An aspartate on a helix of the target, a predicted hydrocarbon binding protein from Bacillus, is the most distinctive residue of this site. It lies among hydrophobic neighbours and meets both chains of the starting antibody Fv. All structures and binding outcomes described here come from computational prediction, not from measurement.

Target sequence: MEQIQFLEKIAEQNVPASSIMLMREWVIPELLRNHSDSVLYWSGKKLARSFPCQTIDDIALFFDRVGFGTLTILSEKSEKLEFQLSGEIVSLRFDLNSEPSYFLEAGFLAEQIQTQKQVICESVFQTKKRGKIVIFTVQWDQKDSI

Starting design: VH: EVQLVQSGPELKKPGASVKVSCKASGYDFIDYAMNWVRQAPGQGLEWMGWINILLLHITYADDFKGRFVFSLDTSVSTAYLQISSLKAEDTAVYYCERFGPHSNWGQGTLVTVSS VL: DIQVTQSPSSLSASVGDRVTITCITSTDVFTFLNWYQQKPGKVPKLLISGASSLQPGVPSRFSGSGSGTDFTLTISSLQPEDVATYYCLQYLKKPLTFGQGTKVEIK

The two are predicted to dock like this:
């Protein structure tokens, strides 16, 4: 219920992209320093627990609503899923930062897929600066059921 | 124990409206999407649409855009299906389903439309 | 919209027979496909999620396989209580789409 009220209150609000960029590229990295990667990954998992998504399409809708970018599924192979993240906000992050962090999004995806598939999942990302996209790989072992 | 309890059967005339309720208990109502599924007599299952409650996003299947309206009252963990301008072909059992890996179905609500 | 076609539409088999039901989707849905069972006069019940994950309490004679566009539900040894209509559902993209159903009967 609190999450619904939160999303309703901020729905259709617009802010300058600089607001998001300052938080993601300057403020948060400065606060977290050497712990940024692990704290962001864990925070992404916690965020997913607060905003559970029942389908891949719902995950993509969430990404669009919160300004993470446009998420599409690329492939599923033996015990892994690949996703592409793209869009204007993603392009902007590459313009402003040679190595933008996507650990928050990776943790979010890992936890969402874990819940949907009922197996322990972890995720990594690879940035493709030339194409201004991010590739997420979510991987699990079917024996690690939850 | 997770339960979805639907309102009782309805007998209506063409042109009337009906509102089916689906009260959820035993889980956090906003964490799961609520499906609506129709089954006409002797027919298969037909996805009508759903509400992603957390994101407050409604999707209707094409055949159900217009006269079919989904709504919620989160204060009592209840989903609603309203059908306006009822037609004879709307005669069916209407199910709510908590969608996800731990799927639960309501008992169904028979809506009968006859003159 | 992703179209889902089940085959056969009905079948009749003897107790103990191996039964196979096929579901084909018009586009790749990866493993985002569920199987439901609806016994006569009962509400539907999820049997298998994610193409192959057996739900708690479902007998081990049920199994699901496949990915992409071709999916199979198998009953390794048909029992009298398995008389039902079986449905697949793709849930990769909205609108979600059910197959038309497969009615299973005992000879």
């Amino acid at each position: 219920m609190e999450q619904i009220q939160f999303l309703e209150k901020i729905a259709e609000q617009n802010v300058p992209a600089s607001s998001i960029m300052l938080m993601r590229e300057w403020v948060i990295p400065e606060l977290l320093r050497n712990h940024s990667d692990s704290v962001l990954y864990w925070s992404g998992k916690k965020l997913a627990r607060s905003f559970p998504c029942q389908t891949i399409d719902d995950i993509a809708l969430f990404f669009d609503r919160v300004g993470f970018g446009t998420l599409t599924i690329l492939s599923e192979k033996s015990e892994k899923l690949e996703f592409q993240l793209s869009g204007e906000i993603v392009s902007l992050r590459f313009d402003l930062n040679s190595e933008p962090s996507y650990f928050l999004e990776a943790g979010f995806l890992a936890e969402q897929i874990q819940t949907q598939k009922q197996v322990i999942c972890e995720s990594v990302f690879q940035t493709k600066k030339r194409g201004k996209i991010v590739i997420f790989t979510v991987q699990w072992d079917q024996k690690d059921s939850i | 124990e997770v339960q979805l309890v639907q309102s009782g059967p309805e007998l209506k005339k063409p042109g009337a409206s009906v509102k089916v309720s689906c009260k959820a208990s035993g889980y956090d109502f906003i964490d799961y999407a609520m499906n609506w599924v129709r089954q006409a007599p002797g027919q298969g299952l037909e996805w009508m649409g759903w509400i992603n409650i957390l994101l407050l996003h409604i999707t209707y299947a094409d055949d159900f855009k217009g006269r079919f309206v989904f709504s919620l009252d989160t204060s009592v963990s209840t989903a609603y299906l309203q059908i306006s301008s009822l037609k004879a072909e709307d005669t069916a059992v209407y199910y709510c389903e908590r969608f996800g890996p731990h799927s639960n179905w309501g008992q169904g609500t028979l809506v009968t439309v006859s003159s | 919209d992703i179209q889902v076609t089940q085959s056969p539409s009905s079948l009749s088999a003897s107790v103990g027979d191996r039964v196979t039901i096929t579901c084909i989707t018009s586009t790749d849905v990866f493993t985002f496909l569920n199987w439901y069972q609806q016994k006569p006069g009962k509400v539907p019940k999820l049997l298998i999620s994610g193409a192959s994950s057996l739900q708690p309490g479902v007998p081990s004679r049920f199994s699901g396989s496949g990915s992409g566009t071709d999916f199979t539900l198998t009953i390794s040894s048909l029992q009298p209580e398995d008389v039902a209509t079986y449905y697949c559902l793709q849930y990769l993209k909205k609108p979600l789409t059910f197959g038309q159903g497969t009615k299973v009967e005992i000879k």

Binder residues carry the prefix H: (heavy chain) or L: (light chain), and target residues carry none. Numbering is sequential along each chain and follows no antibody scheme. Initially the aspartate, Asp58, forms a hydrogen bond with H:Asn52 and a salt bridge with L:Lys94. Each mutant is built from and compared with the incumbent, the best design so far.

## Mutant 1: H:His57

Lysine is put in place of H:His57, a CDR-H2 residue that rests against Leu61. The prediction is that this may render the binder far less potent than the starting design, which is retained. No reliable binding geometry emerges, so the new contacts are unknown. A positive charge may be unwelcome beside hydrophobic Leu61 and near Arg65.

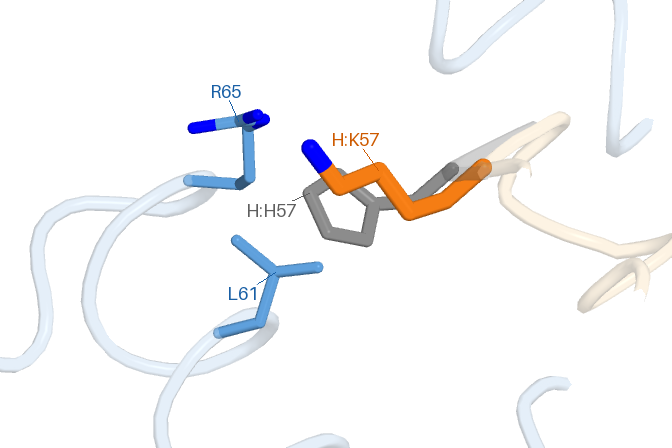
Lysine (orange) in place of H:His57 (gray), with target residues Leu61 and Arg65 in blue. Only one of the repeated predictions is pictured each time, with dashes for its possible hydrogen bonds; some don't hold up in repeat predictions, and the text doesn't count them.

## Mutant 2: L:Phe30

This mutant has tyrosine in place of L:Phe30, which lies in CDR-L1 along the strand residues Ile73, Leu74, Ser75 and Glu76. When tyrosine is put into the binder, predicted affinity falls, and phenylalanine stays. The modelled complex is too uncertain to interpret, although the added hydroxyl could crowd the strand or be buried without a partner.

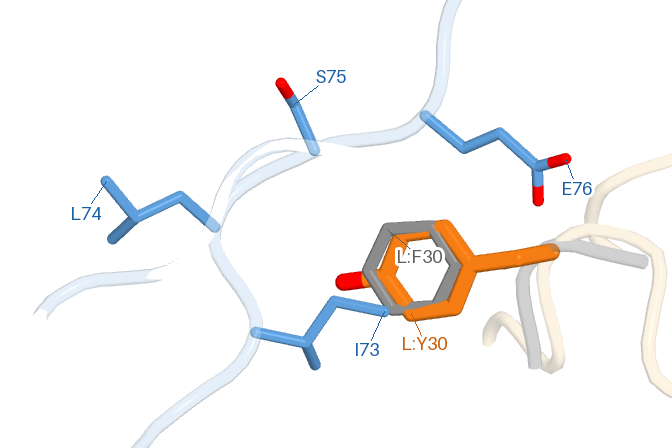
Tyrosine in place of L:Phe30, with Ile73, Leu74, Ser75 and Glu76.

## Mutant 3: H:Tyr32

Serine stands in place of H:Tyr32, a CDR-H1 residue that only grazes Gln54. Introduced into the incumbent, it produces essentially no net change in computed binding and is not kept. Serine also grazes Gln54, while H:Leu54 gains contact with Leu7 and H:Asp31 loses its packing against Pro52. The tyrosine side chain apparently contributes little here.

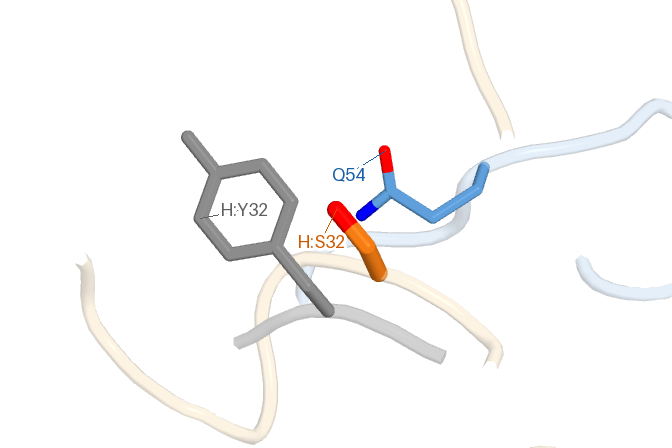
Serine in place of H:Tyr32, with Gln54.

## Mutant 4: H:Ile30 and H:Tyr32

Phenylalanine in place of H:Ile30 is combined with isoleucine in place of H:Tyr32. The former residue brushes Gln3 and Ile4, and the latter Gln54. Of the two designs, the better predicted binder is by far the incumbent, so both substitutions are dropped. The mutant cannot be placed on the target with confidence. Since position 32 accepts serine, crowding at position 30 is plausible, but neither substitution is tested alone.

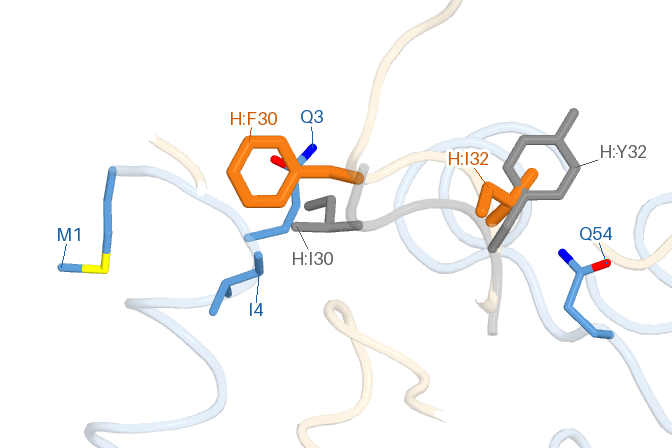
Phenylalanine in place of H:Ile30 and isoleucine in place of H:Tyr32, with Met1, Gln3, Ile4 and Gln54.

## Mutant 5: H:Ile53

Valine in place of H:Ile53 shortens a CDR-H2 side chain in marginal contact with Ile4. This mutant is modelled as a compromised binder and is set aside. Its position on the target is uncertain, and the faint original contact does not explain the loss. Isoleucine may help support the shape of the loop.

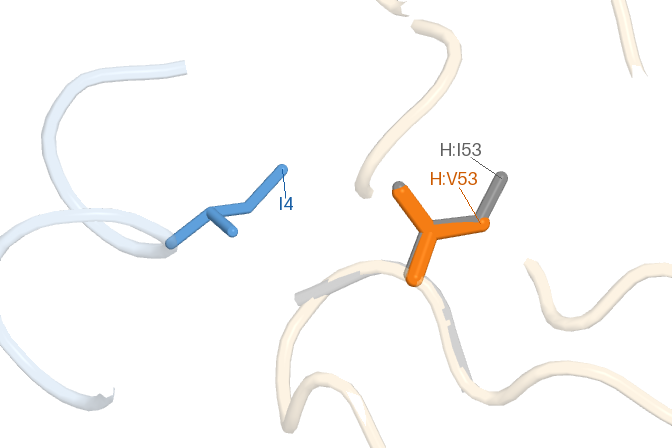
Valine in place of H:Ile53, with Ile4.

## Mutant 6: L:Thr31

Serine is put in place of L:Thr31 in CDR-L1. The threonine packs against Glu76, hydrogen-bonds to it through both backbone and side chain, and also bonds to Lys117. What serine produces is tighter predicted binding, and this mutant becomes the incumbent. The hydrogen bonds persist, while the packing against Glu76 disappears. The hydroxyl thus seems to be the useful group, and it may settle more easily between these charged residues without the neighbouring methyl.

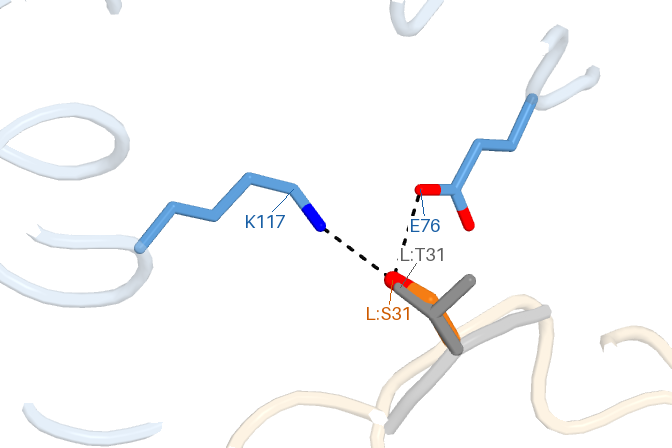
Serine in place of L:Thr31, with Glu76 and Lys117.

## Mutant 7: H:Asp31 and H:His57

Leucine in place of H:Asp31 accompanies methionine in place of H:His57. The aspartate lies against Pro52 and makes a backbone hydrogen bond to Gln54, and the histidine contacts Leu61. As modelled, the pair may leave the binder about as potent as the incumbent, and neither is adopted. Both new residues preserve those contacts, though a hydrogen bond from H:His102 to Gln118 is lost. Unless opposing effects cancel, uncharged methionine appears to suit Leu61 better than lysine does.

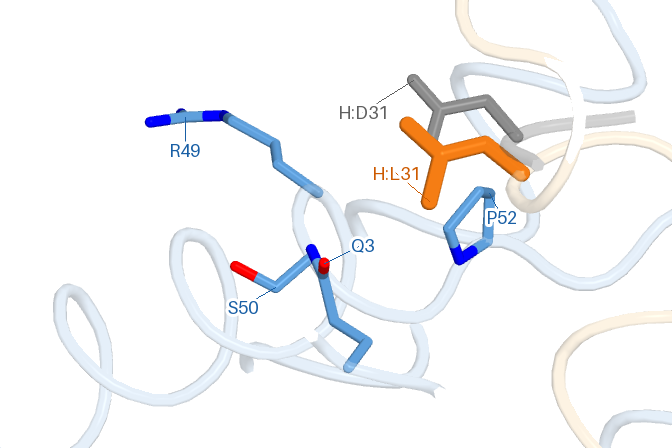
Leucine in place of H:Asp31, with Gln3, Arg49, Ser50 and Pro52.

## Mutant 8: L:Ser53

This mutant carries threonine in place of L:Ser53, a CDR-L2 residue just within reach of Lys117. When threonine is put in, computed affinity roughly holds, and serine is retained. Threonine makes no persistent target contact, while H:Pro101 gains packing against Gln116. The position is probably too peripheral for so small a change to matter.

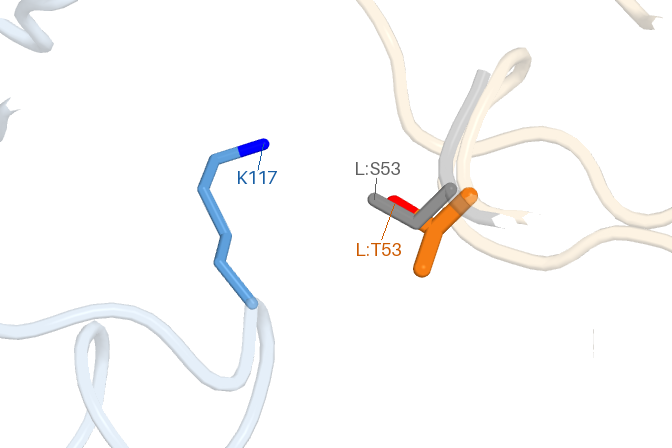
Threonine in place of L:Ser53, with Lys117.

## Mutant 9: H:Asp31

Asparagine in place of H:Asp31 removes the charge from the residue that contacts Pro52 and Gln54. Introduced into the incumbent, it produces a predicted gain in binding and is carried forward. The Pro52 packing and the backbone bond to Gln54 are unchanged, so contacts do not account for the gain. A neutral amide may cost less to bury than a carboxylate. Leucine, also neutral, gives no gain alongside methionine, so size or polarity may matter too.

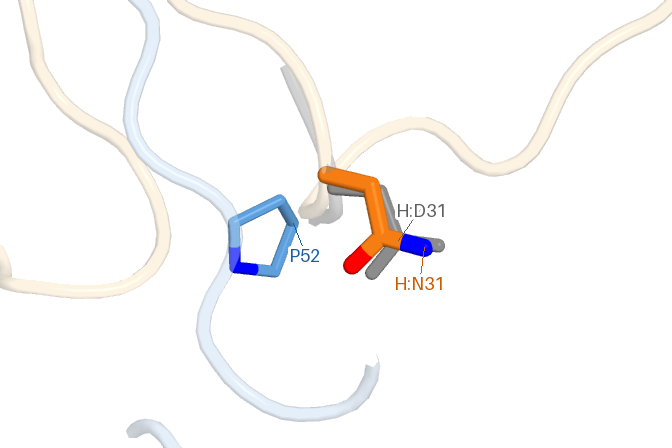
Asparagine in place of H:Asp31, with Pro52.

## Mutant 10: H:Tyr32 and H:Ala33

Phenylalanine in place of H:Tyr32 is paired with serine in place of H:Ala33. The tyrosine skims Gln54, and the alanine makes a backbone hydrogen bond to it. Of the two designs, the better predicted binder is the mutant, which becomes the incumbent. Phenylalanine still only skims Gln54, whereas serine keeps the backbone bond and adds another through its side chain. That hydroxyl is a plausible contributor, but the effects of the two substitutions cannot be separated.

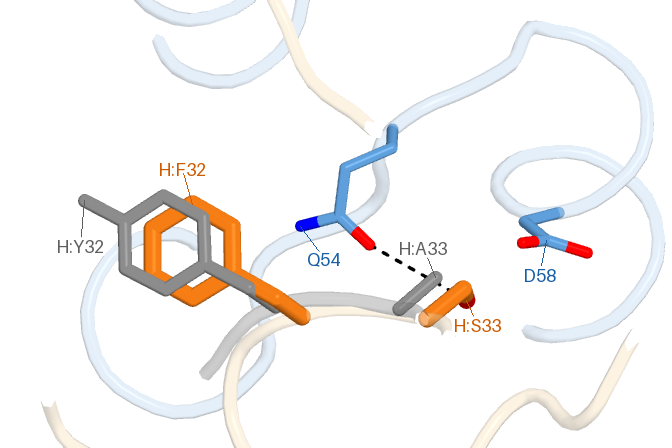
Serine in place of H:Ala33 and phenylalanine in place of H:Tyr32, with Gln54 and Asp58.

## Mutant 11: H:Asn31 and H:Leu55

Isoleucine is put in place of H:Asn31, and tyrosine in place of H:Leu55. The asparagine engages Pro52 and Gln54, while the leucine sits against Leu61 and makes a backbone hydrogen bond to Arg65. This mutant behaves in prediction as a severely compromised binder and is discarded. No dependable complex is obtained. Tyrosine may be too bulky for the helix face, or branched isoleucine may distort CDR-H1, and either or both could be responsible.

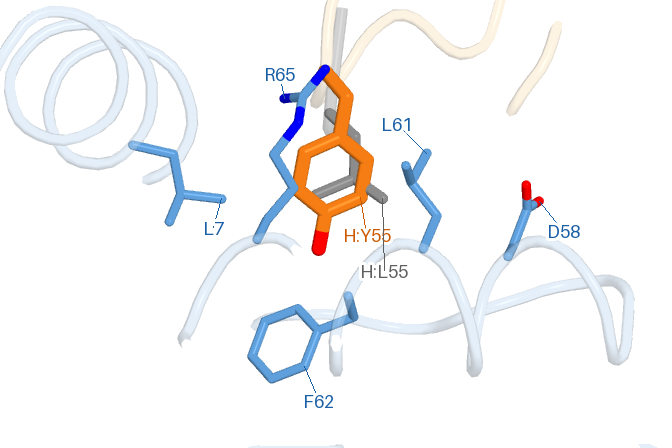
Tyrosine in place of H:Leu55, with Leu7, Asp58, Leu61, Phe62 and Arg65.

## Mutant 12: L:Leu96

Phenylalanine stands in place of L:Leu96, a CDR-L3 residue with no lasting target contact. What it produces is tighter computed binding, and the substitution is kept. The ring reaches Thr55, as H:Phe99 now does too. H:Ser33 and H:Trp50 gain hydrogen bonds to Asp58, while the side-chain bond from H:Ser33 to Gln54 and the bond from H:His102 to Gln118 are lost. The larger residue probably fills a gap and seats the neighbouring heavy-chain residues around Thr55 and Asp58.

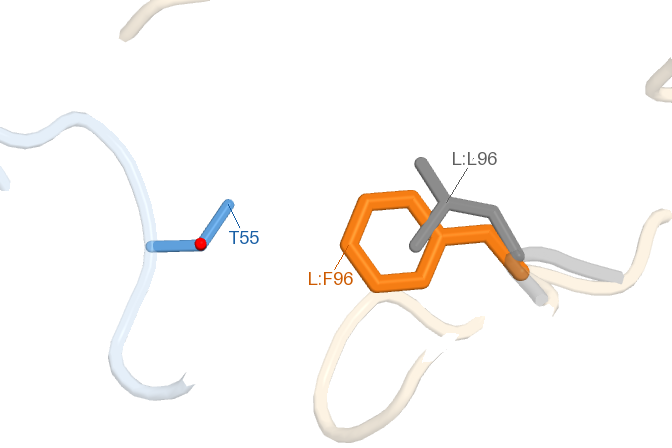
Phenylalanine in place of L:Leu96, with Thr55.

## Mutant 13: L:Phe32

Asparagine is put in place of L:Phe32, which in the incumbent lies against Ile56, Ile73 and Leu81. According to the prediction, this may leave the binder about equally potent, and the incumbent stands. Asparagine retains only a glancing contact with Ile56. The contacts do not explain why giving up this hydrophobic packing costs so little.

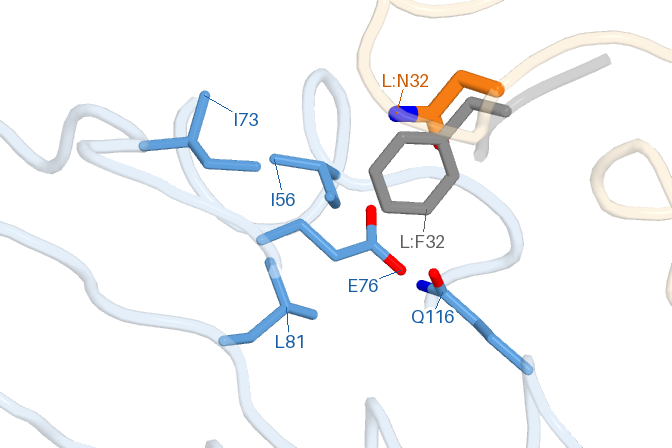
Asparagine in place of L:Phe32, with Ile56, Ile73, Glu76, Leu81 and Gln116.

## Mutant 14: H:Leu54

This mutant has methionine in place of H:Leu54, a CDR-H2 residue resting on Gln3 and Phe51. When methionine is put in, expected affinity stays about level, and leucine remains. Methionine keeps both contacts and also reaches Pro52. Its greater flexibility may offset the added packing.

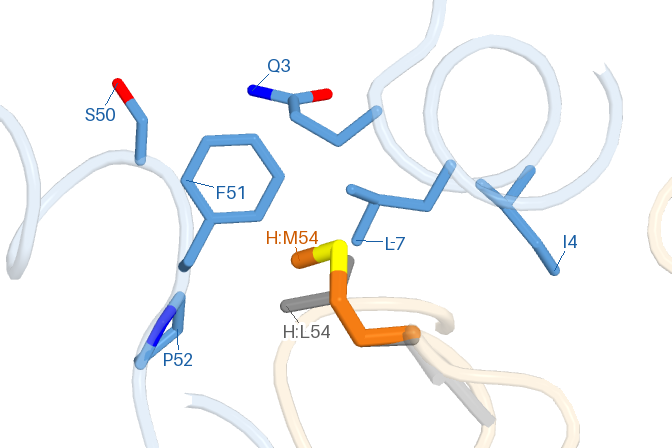
Methionine in place of H:Leu54, with Gln3, Ile4, Leu7, Ser50, Phe51 and Pro52.

## The resulting design

The best design overall is mutant 12, which has a confidently modelled interface and is predicted to bind far better than the start. Its heavy chain carries asparagine in place of H:Asp31, phenylalanine in place of H:Tyr32 and serine in place of H:Ala33. Its light chain carries serine in place of L:Thr31 and phenylalanine in place of L:Leu96.

Final design: VH: EVQLVQSGPELKKPGASVKVSCKASGYDFINFSMNWVRQAPGQGLEWMGWINILLLHITYADDFKGRFVFSLDTSVSTAYLQISSLKAEDTAVYYCERFGPHSNWGQGTLVTVSS VL: DIQVTQSPSSLSASVGDRVTITCITSTDVFSFLNWYQQKPGKVPKLLISGASSLQPGVPSRFSGSGSGTDFTLTISSLQPEDVATYYCLQYLKKPFTFGQGTKVEIK

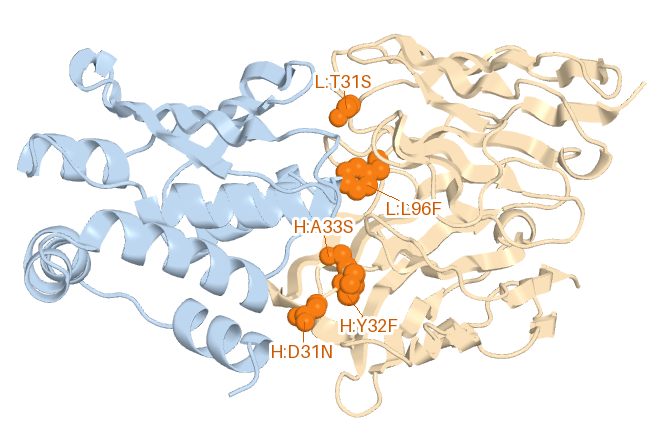
The final complex, with the target in pale blue, the binder in pale orange and side chains that differ from the start as orange spheres.

## What the target favors

At the centre of the site, the predictions favor aromatic packing around Thr55, supplied by H:Trp50, H:Phe99 and L:Phe96. They also favor polar partners for Asp58, with hydrogen bonds from H:Ser33, H:Trp50 and H:Asn52 and a salt bridge from L:Lys94. Compact, neutral polar residues fare best at H:Asn31, beside Pro52, and at L:Ser31, between Glu76 and Lys117.

On the flanks, they favor the plain aromatic ring of L:Phe30 along the strand, and uncharged packing against Leu61 from H:Leu55 and H:His57. The substitutions tried at L:Phe32, L:Ser53 and H:Leu54 make little difference, so visible packing is an imperfect guide to importance. The predictions argue against lysine in place of H:His57, tyrosine in place of L:Phe30 and valine in place of H:Ile53. Aromatic residues in place of H:Ile30 or H:Leu55 also warrant caution, although that evidence comes only from paired substitutions.